# Mutations in an antibody Fv modelled against a Plasmodium ovale protein

The target was the putative acyl-CoA binding protein of Plasmodium ovale.

Target sequence: MNMTDLFDKCVQFINHLPKTEMMSVENKLLLYKYFKQGTIGKCNIVAPSMFRFEERKKYEAWKSIENLSKEEAKKKYVETVSSIYPNWNKEK

Starting Fv, numbered sequentially along each chain: VH: QVQLQESGPGLVKPSQTLSLTCTVSGDTDGIYLWNWIRQPPGKGLEYIGYISKTGRTYYNPSLKSRVTISRDTSKNQFSLKLSSVTAADTAVYYCASNGGTYWGQGTLVTVSS VL: DVVMTQTPLSLPVTLGQPASISCKSSQSLLGSNGYNYLNWFQQRPGQSPKRLISLASNRDSGVPDRFSGSGSGTDFTLKISRVEAEDVGVYYCWQSYDDPLTFGQGTKLEIK

The predicted pose of the binder on its target:
């Protein structure tokens, strides 16, 4: 399975988590930045005002990894999910 | 609770630099932006700019780069400098935290010969 | 710059009666997170501004529940359910969506 297929499978696992699943703000931010960098690449949005605190944190997180290739970002996404959910890729 | 207090000269001559300090006291853990805002007598509020916890600044373009905002973290103070003042800069100057969670009492600065 | 337009600019109200102030922005203030970056401030005579409402509808601590904010996108309203004598002053909306931050012209609330 290539990295893109593994990444896609990993994203589907996250998307199908129960609504009751509680993920930390820090982990949500990590997954956000690696997902955006892996799918879009370099941050392409205008920097939000500092007064939009939550949106600004997302922007800065994505901007901070703009030098990662899409492939590297997909790998980091999978590694992050594997750290949080060690059994995510195992058959039931 | 947080308290902010502006200080500085109340009278400044045209072409000089207006210089104000805001002293911040109390529980500052939740403050990440420090703002300057002004109000000409009998008029509305005008945003001047901010400095962030990491030292990033933003200045309202309408003030044509005449503004410098700086911070002295060792004294819990931040400062406004506005250069080349005219009578149009006569106003009550306020410092404020974050999105206006706390405000100073304001200090009137008059620009007059 | 985002232009903020308040109506009315002058609002005489009978004690105990409701009051309503409109604020319209030249651009949407709705963030990607679903919050509207619109704030309401009260400035009593001779005092500094005090924030009443953040994020269009979130009442600040210590603000009486007779004050409420509503609206989304470009259209916002501040309501006072029963005006009291201490409510006299100028009310400002303030957008915190885009730099520079901009204020409405103010609405002077008076007891008639």
């Amino acid at each position: 399975m290539n990295m893109t297929d593994l990444f896609d499978k990993c994203v589907q696992f996250i998307n199908h988590l129960p609504k009751t699943e509680m993920m930390s703000v820090e982990n949500k931010l990590l997954l956000y930045k690696y997902f955006k960098q892996g799918t879009i690449g370099k941050c392409n949005i205008v920097a939000p005002s500092m007064f939009r605190f939550e949106e600004r944190k997302k922007y800065e997180a994505w901007k901070s990894i703009e030098n990662l290739s899409k492939e590297e970002a997909k790998k980091k996404y999978v590694e992050t999910v594997s750290s949080i959910y060690p059994n995510w890729n195992k058959e039931k | 609770q947080v308290q902010l207090q502006e200080s500085g000269p109340g009278l400044v001559k045209p072409s000089q630099t207006l210089s104000l300090t805001c002293t911040v006291s109390g529980d500052t853990d939740g403050i990440y932006l420090w703002n300057w805002i002004r109000q000409p007598p009998g008029k509305g509020l005008e945003y001047i700019g901010y400095i962030s916890k990491t030292g990033r600044t933003y200045y309202n373009p309408s003030l044509k780069s005449r503004v410098t905002i700086s911070r002295d973290t060792s004294k819990n103070q931040f400062s406004l400098k506005l250069s080349s003042v005219t009578a149009a800069d006569t106003a009550v100057y306020y410092c404020a935290s974050n999105g206006g969670t706390y405000w100073g009492q304001g200090t009137l600065v008059t620009v007059s010969s | 710059d985002v232009v903020m337009t308040q109506t009315p600019l002058s609002l005489p109200v009978t004690l105990g009666q409701p009051a309503s102030i409109s604020c319209k922005s030249s651009q949407s203030l709705l963030g990607s997170n679903g919050y509207n970056y619109l704030n309401w401030f009260q400035q009593r005579p001779g005092q500094s501004p005090k924030r009443l409402i953040s994020l269009a509808s979130n009442r600040d601590s210590g603000v009486p529940d007779r004050f409420s904010g509503s609206g989304s996108g470009t259209d916002f309203t501040l309501k006072i359910s029963r005006v009291e004598a201490e409510d006299v002053g100028v009310y400002y909306c303030w957008q915190s969506y885009d730099d520079p931050l901009t204020f409405g012209q103010g609405t002077k609330l008076e007891i008639k």

All structures and binding effects described here were predicted by computation, not measured.

## VH R to L at position 56

Changing R to L at VH position 56 increased the binder's predicted affinity. In CDR-H2, the arginine had lain close to the like-charged target R56, whereas leucine packed against target M50. Relief of repulsion and the new nonpolar contact may both have helped. This variant became the working design.

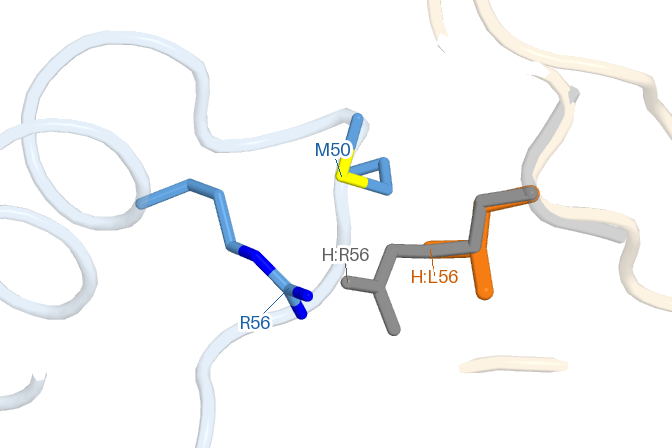
VH R to L at position 56, with the old side chain gray, the new one orange and target M50 and R56 blue. In every panel, a dashed line is a polar contact in that particular model; the text goes by what most predictions agree on, which may be fewer bonds.

## VL G to K at position 31 and Y to S at position 97

Predicted affinity after G to K at VL position 31 and Y to S at VL position 97 stood far below that of the working design. VL G31 in CDR-L1 had grazed target E55, while VL Y97 in CDR-L3 had packed against target R52 and made a backbone hydrogen bond to it. The variant could not be placed reliably, and neither mutation could be blamed alone. Both were dropped.

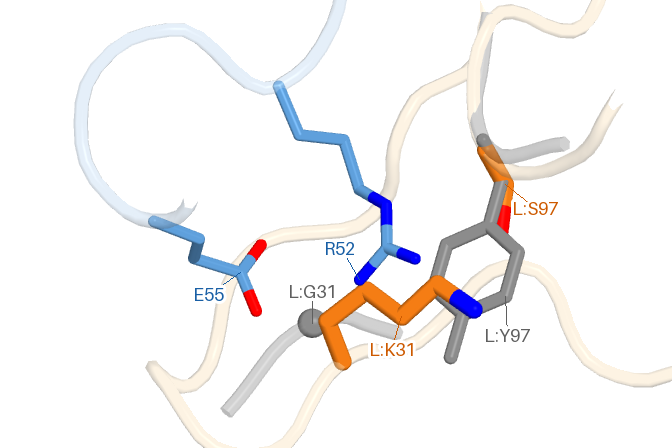
VL G to K at position 31 and Y to S at position 97, overlaid on the earlier pose with target R52 and E55.

## VH S to T at position 52 and VL Y to V at position 97

With S to T at VH position 52 and Y to V at VL position 97, the modelled interaction suffered. The CDR-H2 threonine packed against target M50, which serine had only brushed, and valine preserved the packing and backbone hydrogen bond with target R52. These contacts did not explain the decline, and the pair was discarded.

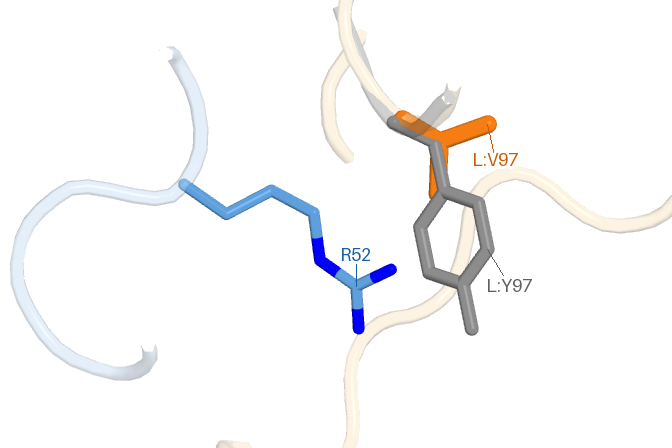
VL Y to V at position 97, beside target R52.

## VH N to D at position 35 and VL G to E at position 31

With N to D at VH position 35 and G to E at VL position 31 in place, the binder was expected to bind far worse. VH N35 in CDR-H1 had rested against target F51, and VL G31 had bordered target E55. No dependable complex emerged. A carboxylate beside either a nonpolar ring or another acid could have been costly, but the effects were not separated. Neither mutation was kept.

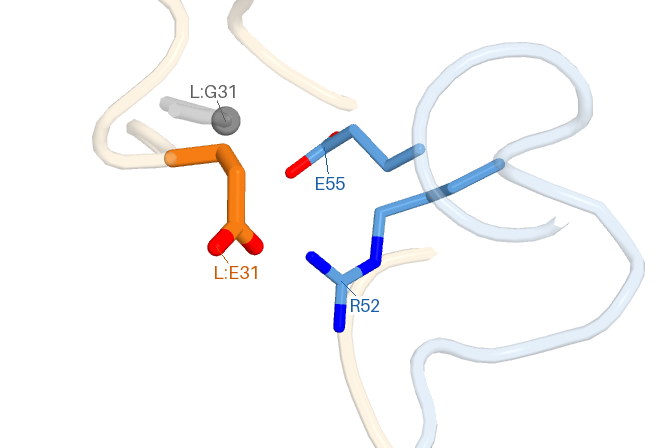
VL G to E at position 31, overlaid on the earlier pose with target R52 and E55.

## VL D to M at position 99

Changing D to M at VL position 99 sharply decreased predicted affinity. The CDR-L3 aspartate had hydrogen-bonded to target S49, a role that methionine would fill poorly. Losing this bond was a possible cause, although the variant's placement was uncertain. Aspartate was retained.

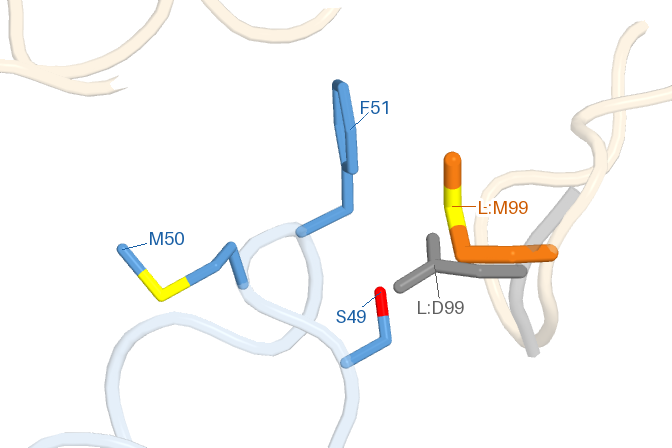
VL D to M at position 99, with target S49, M50 and F51.

## VH N to H at position 35

Computed affinity after N to H at VH position 35 fell far below that of the working design. Asparagine had packed against target F51, while histidine gave no trustworthy binding geometry. The site probably favored a small, neutral side chain, and asparagine stayed.

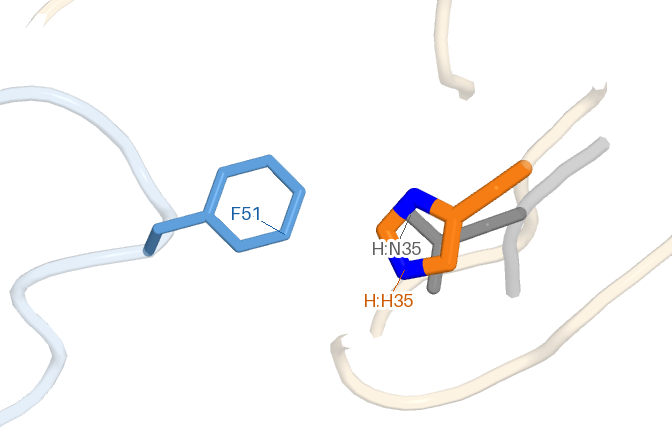
VH N to H at position 35, beside target F51.

## VH L to F at position 33

The modelled interaction suffered greatly from L to F at VH position 33. This CDR-H1 leucine had contacted both target M50 and F51, but the variant had no well-defined bound arrangement. Hydrophobicity alone seemed insufficient, perhaps because a flat ring could not reproduce leucine's fit. The mutation was dropped.

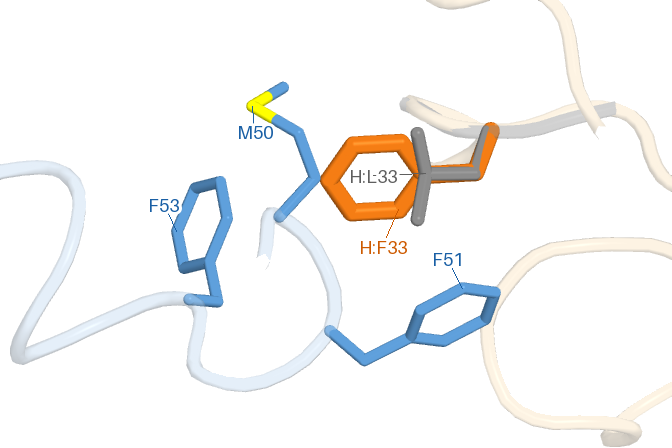
VH L to F at position 33, overlaid on the earlier pose with target M50, F51 and F53.

## VL Y to S at position 37

With Y to S at VL position 37, the binder was predicted to bind much more weakly. The CDR-L1 tyrosine had packed against target R52 and E55 and hydrogen-bonded to the latter. Serine was probably too short for either role, though its contacts could not be assigned. Tyrosine was kept.

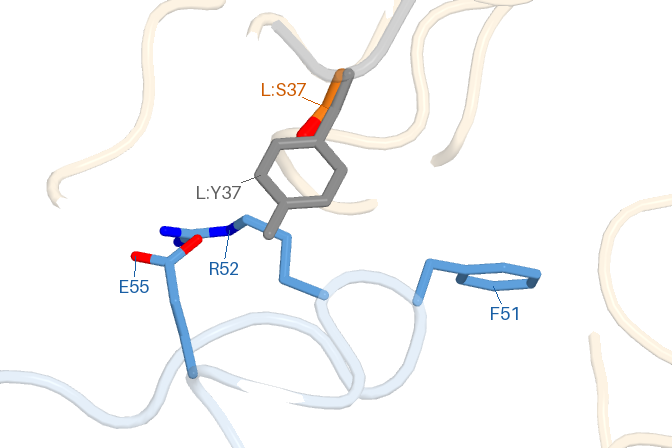
VL Y to S at position 37, overlaid on the earlier pose with target F51, R52 and E55.

## VH Y to F at position 32 and VL Y to F at position 35

Changing Y to F at both VH position 32 and VL position 35 decreased predicted affinity. The CDR-H1 ring still lay against target F53, and the CDR-L1 ring still skimmed target E54. Each had lost a hydroxyl, but the unchanged contacts did not reveal which loss mattered. Neither mutation was carried forward.

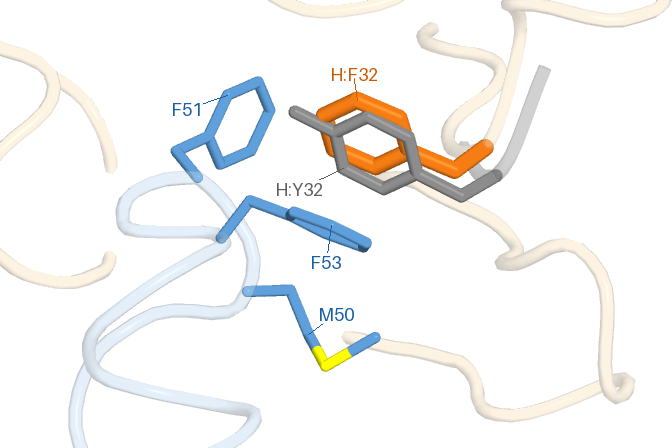
VH Y to F at position 32, with target M50, F51 and F53.

## VL Y to S at position 35

Predicted affinity after Y to S at VL position 35 stood about level with that of the working design. Tyrosine had made only marginal contact with target E54, and serine made no persistent target contact. The ring therefore appeared to contribute little. The working design was left unchanged.

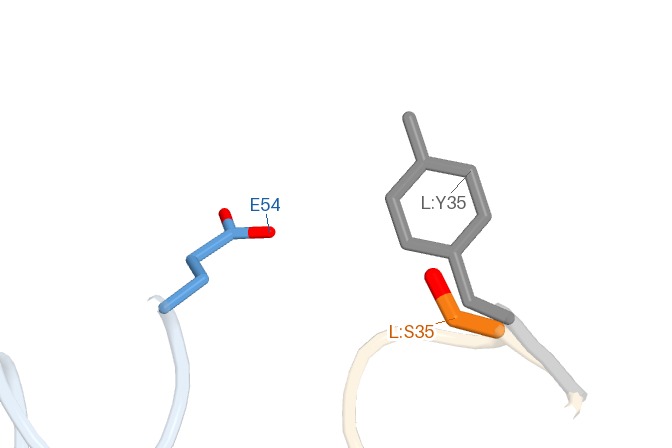
VL Y to S at position 35, with target E54.

## VH L to Y at position 33

The computed interaction suffered severely from L to Y at VH position 33. Leucine's packing against target M50 and F51 gave way to an uncertain complex. As with phenylalanine, the ring may have been the wrong shape, and a hydroxyl offered no rescue. Leucine remained.

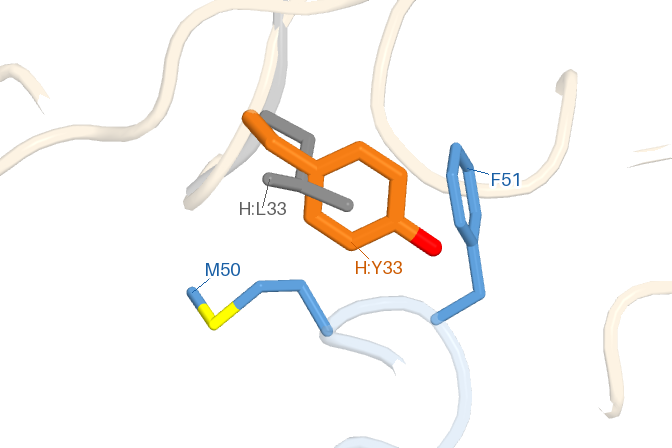
VH L to Y at position 33, overlaid on the earlier pose with target M50 and F51.

## VH L to H at position 33

With L to H at VH position 33, the binder was expected to bind far worse, and no reliable placement was found. Histidine's smaller, more polar ring was presumably also a poor substitute for leucine against target M50 and F51. The variant was set aside.

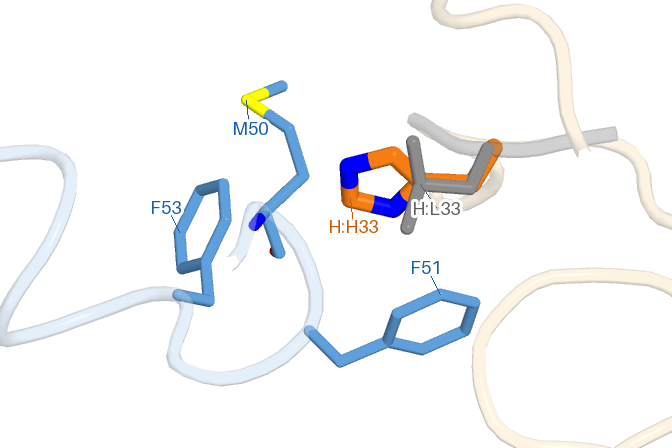
VH L to H at position 33, overlaid on the earlier pose with target M50, F51 and F53.

## VH L to Q at position 33

Changing L to Q at VH position 33 greatly decreased predicted affinity and left the binding geometry unresolved. Because glutamine is flexible and polar, ring bulk could not account for every loss here. Packing against target M50 and F51 seemed to need both the shape and the nonpolar character of leucine, which was retained.

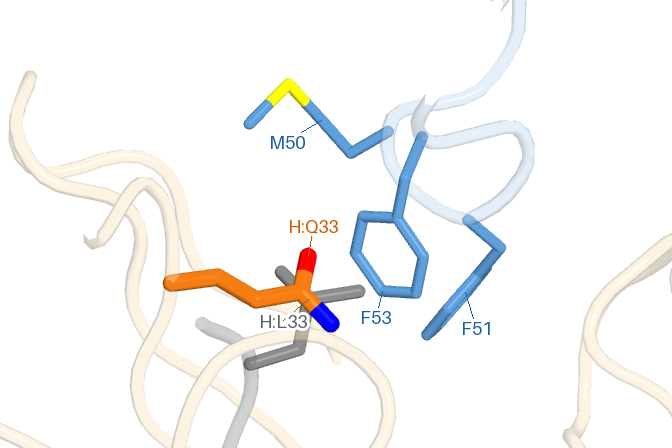
VH L to Q at position 33, with target M50, F51 and F53.

## VL G to A at position 31

Modelled affinity after G to A at VL position 31 stood far below that of the working design. Glycine had scarcely met target E55, yet adding a methyl group left no convincing complex. That faint contact did not explain the loss; the loop may have needed glycine's small size or backbone freedom. Glycine stayed.

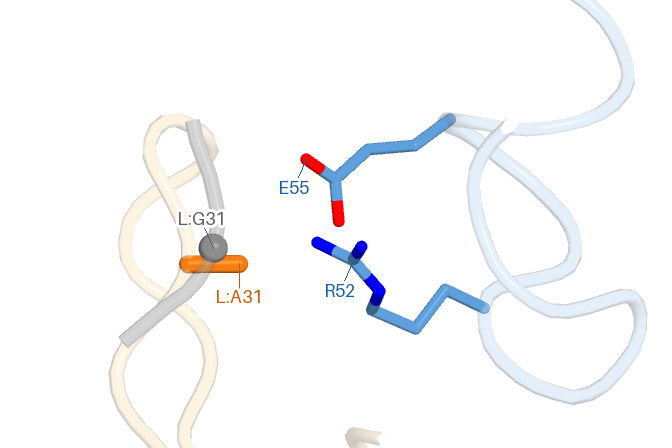
VL G to A at position 31, with target R52 and E55.

## VL L to A at position 101

The predicted interaction benefited from L to A at VL position 101. Like leucine, alanine packed against target F51, and VL W94, also in CDR-L3, now joined it. The shorter side chain may have let the target ring settle against the tryptophan. This variant became the working design.

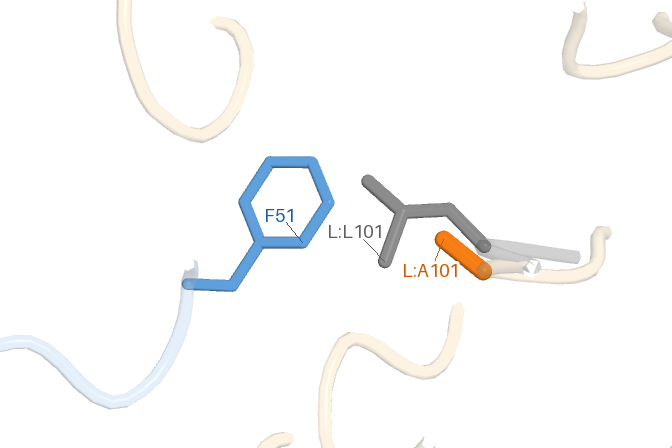
VL L to A at position 101, beside target F51.

## VL Y to K at position 35 and S to T at position 96

With Y to K at VL position 35 and S to T at VL position 96, the binder was predicted to bind better. Lysine replaced a glancing contact with a salt bridge to target E54, while the CDR-L3 threonine maintained serine's packing against target F51. Elsewhere, VH Y32 and VH Y50 gained hydrogen bonds to the backbones of target F51 and M50, respectively. The salt bridge was a plausible contributor, but neither mutation was tested alone. Both were kept.

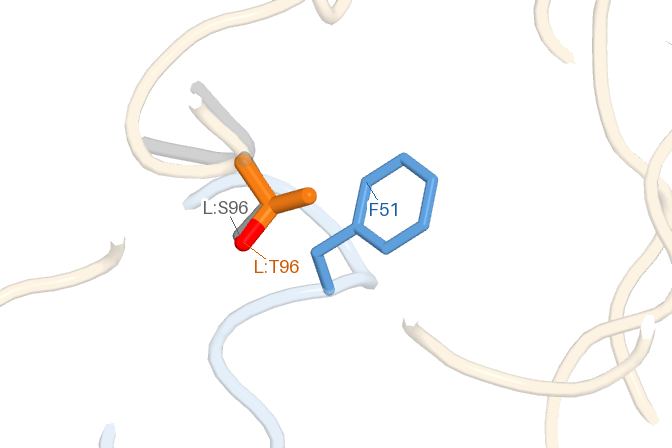
VL S to T at position 96, beside target F51.

## The final design and the target's preferences

The best design combined R to L at VH position 56 with three VL mutations: Y to K at position 35, S to T at position 96 and L to A at position 101. It was predicted to bind far better than the starting Fv, with moderate confidence in the modelled interface.

Final sequence: VH: QVQLQESGPGLVKPSQTLSLTCTVSGDTDGIYLWNWIRQPPGKGLEYIGYISKTGLTYYNPSLKSRVTISRDTSKNQFSLKLSSVTAADTAVYYCASNGGTYWGQGTLVTVSS VL: DVVMTQTPLSLPVTLGQPASISCKSSQSLLGSNGKNYLNWFQQRPGQSPKRLISLASNRDSGVPDRFSGSGSGTDFTLKISRVEAEDVGVYYCWQTYDDPATFGQGTKLEIK

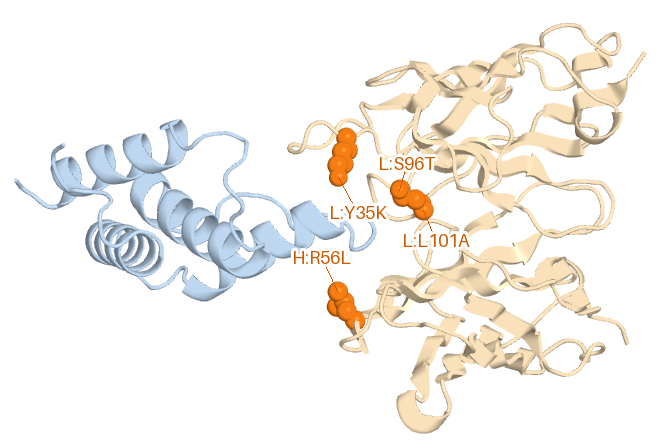
The final complex, with the target pale blue, the binder pale orange and side chains differing from the start as orange spheres.

The predictions favored a closely fitted, largely nonpolar surface around the target loop residues M50 and F51. VH L33 and Y50 contacted both, and VH L56 added packing against the methionine. The phenylalanine also met VH N35, framework VH Y47, and VL W94, T96 and A101, with alanine preferred to leucine at that last site. VH Y32 supplied a ring against target F53 and a hydrogen bond to the loop backbone.

Around this core, the predictions favored polar partners. VL D99 hydrogen-bonded to target S49, and VL Y97 combined packing and hydrogen bonding at target R52. On the adjoining helix, target E54 paired with the amide of VL N33 and the positive charge of VL K35, while target E55 hydrogen-bonded to VL S32 and Y37.

The models argued against arginine at VH position 56, aromatic or polar replacements for VH L33, histidine at VH position 35, a side chain at VL G31, and loss of the contacts made by VL Y37 or D99. Replacing VL Y97 or VH Y32 also looked unfavorable, although that evidence came only from paired mutations.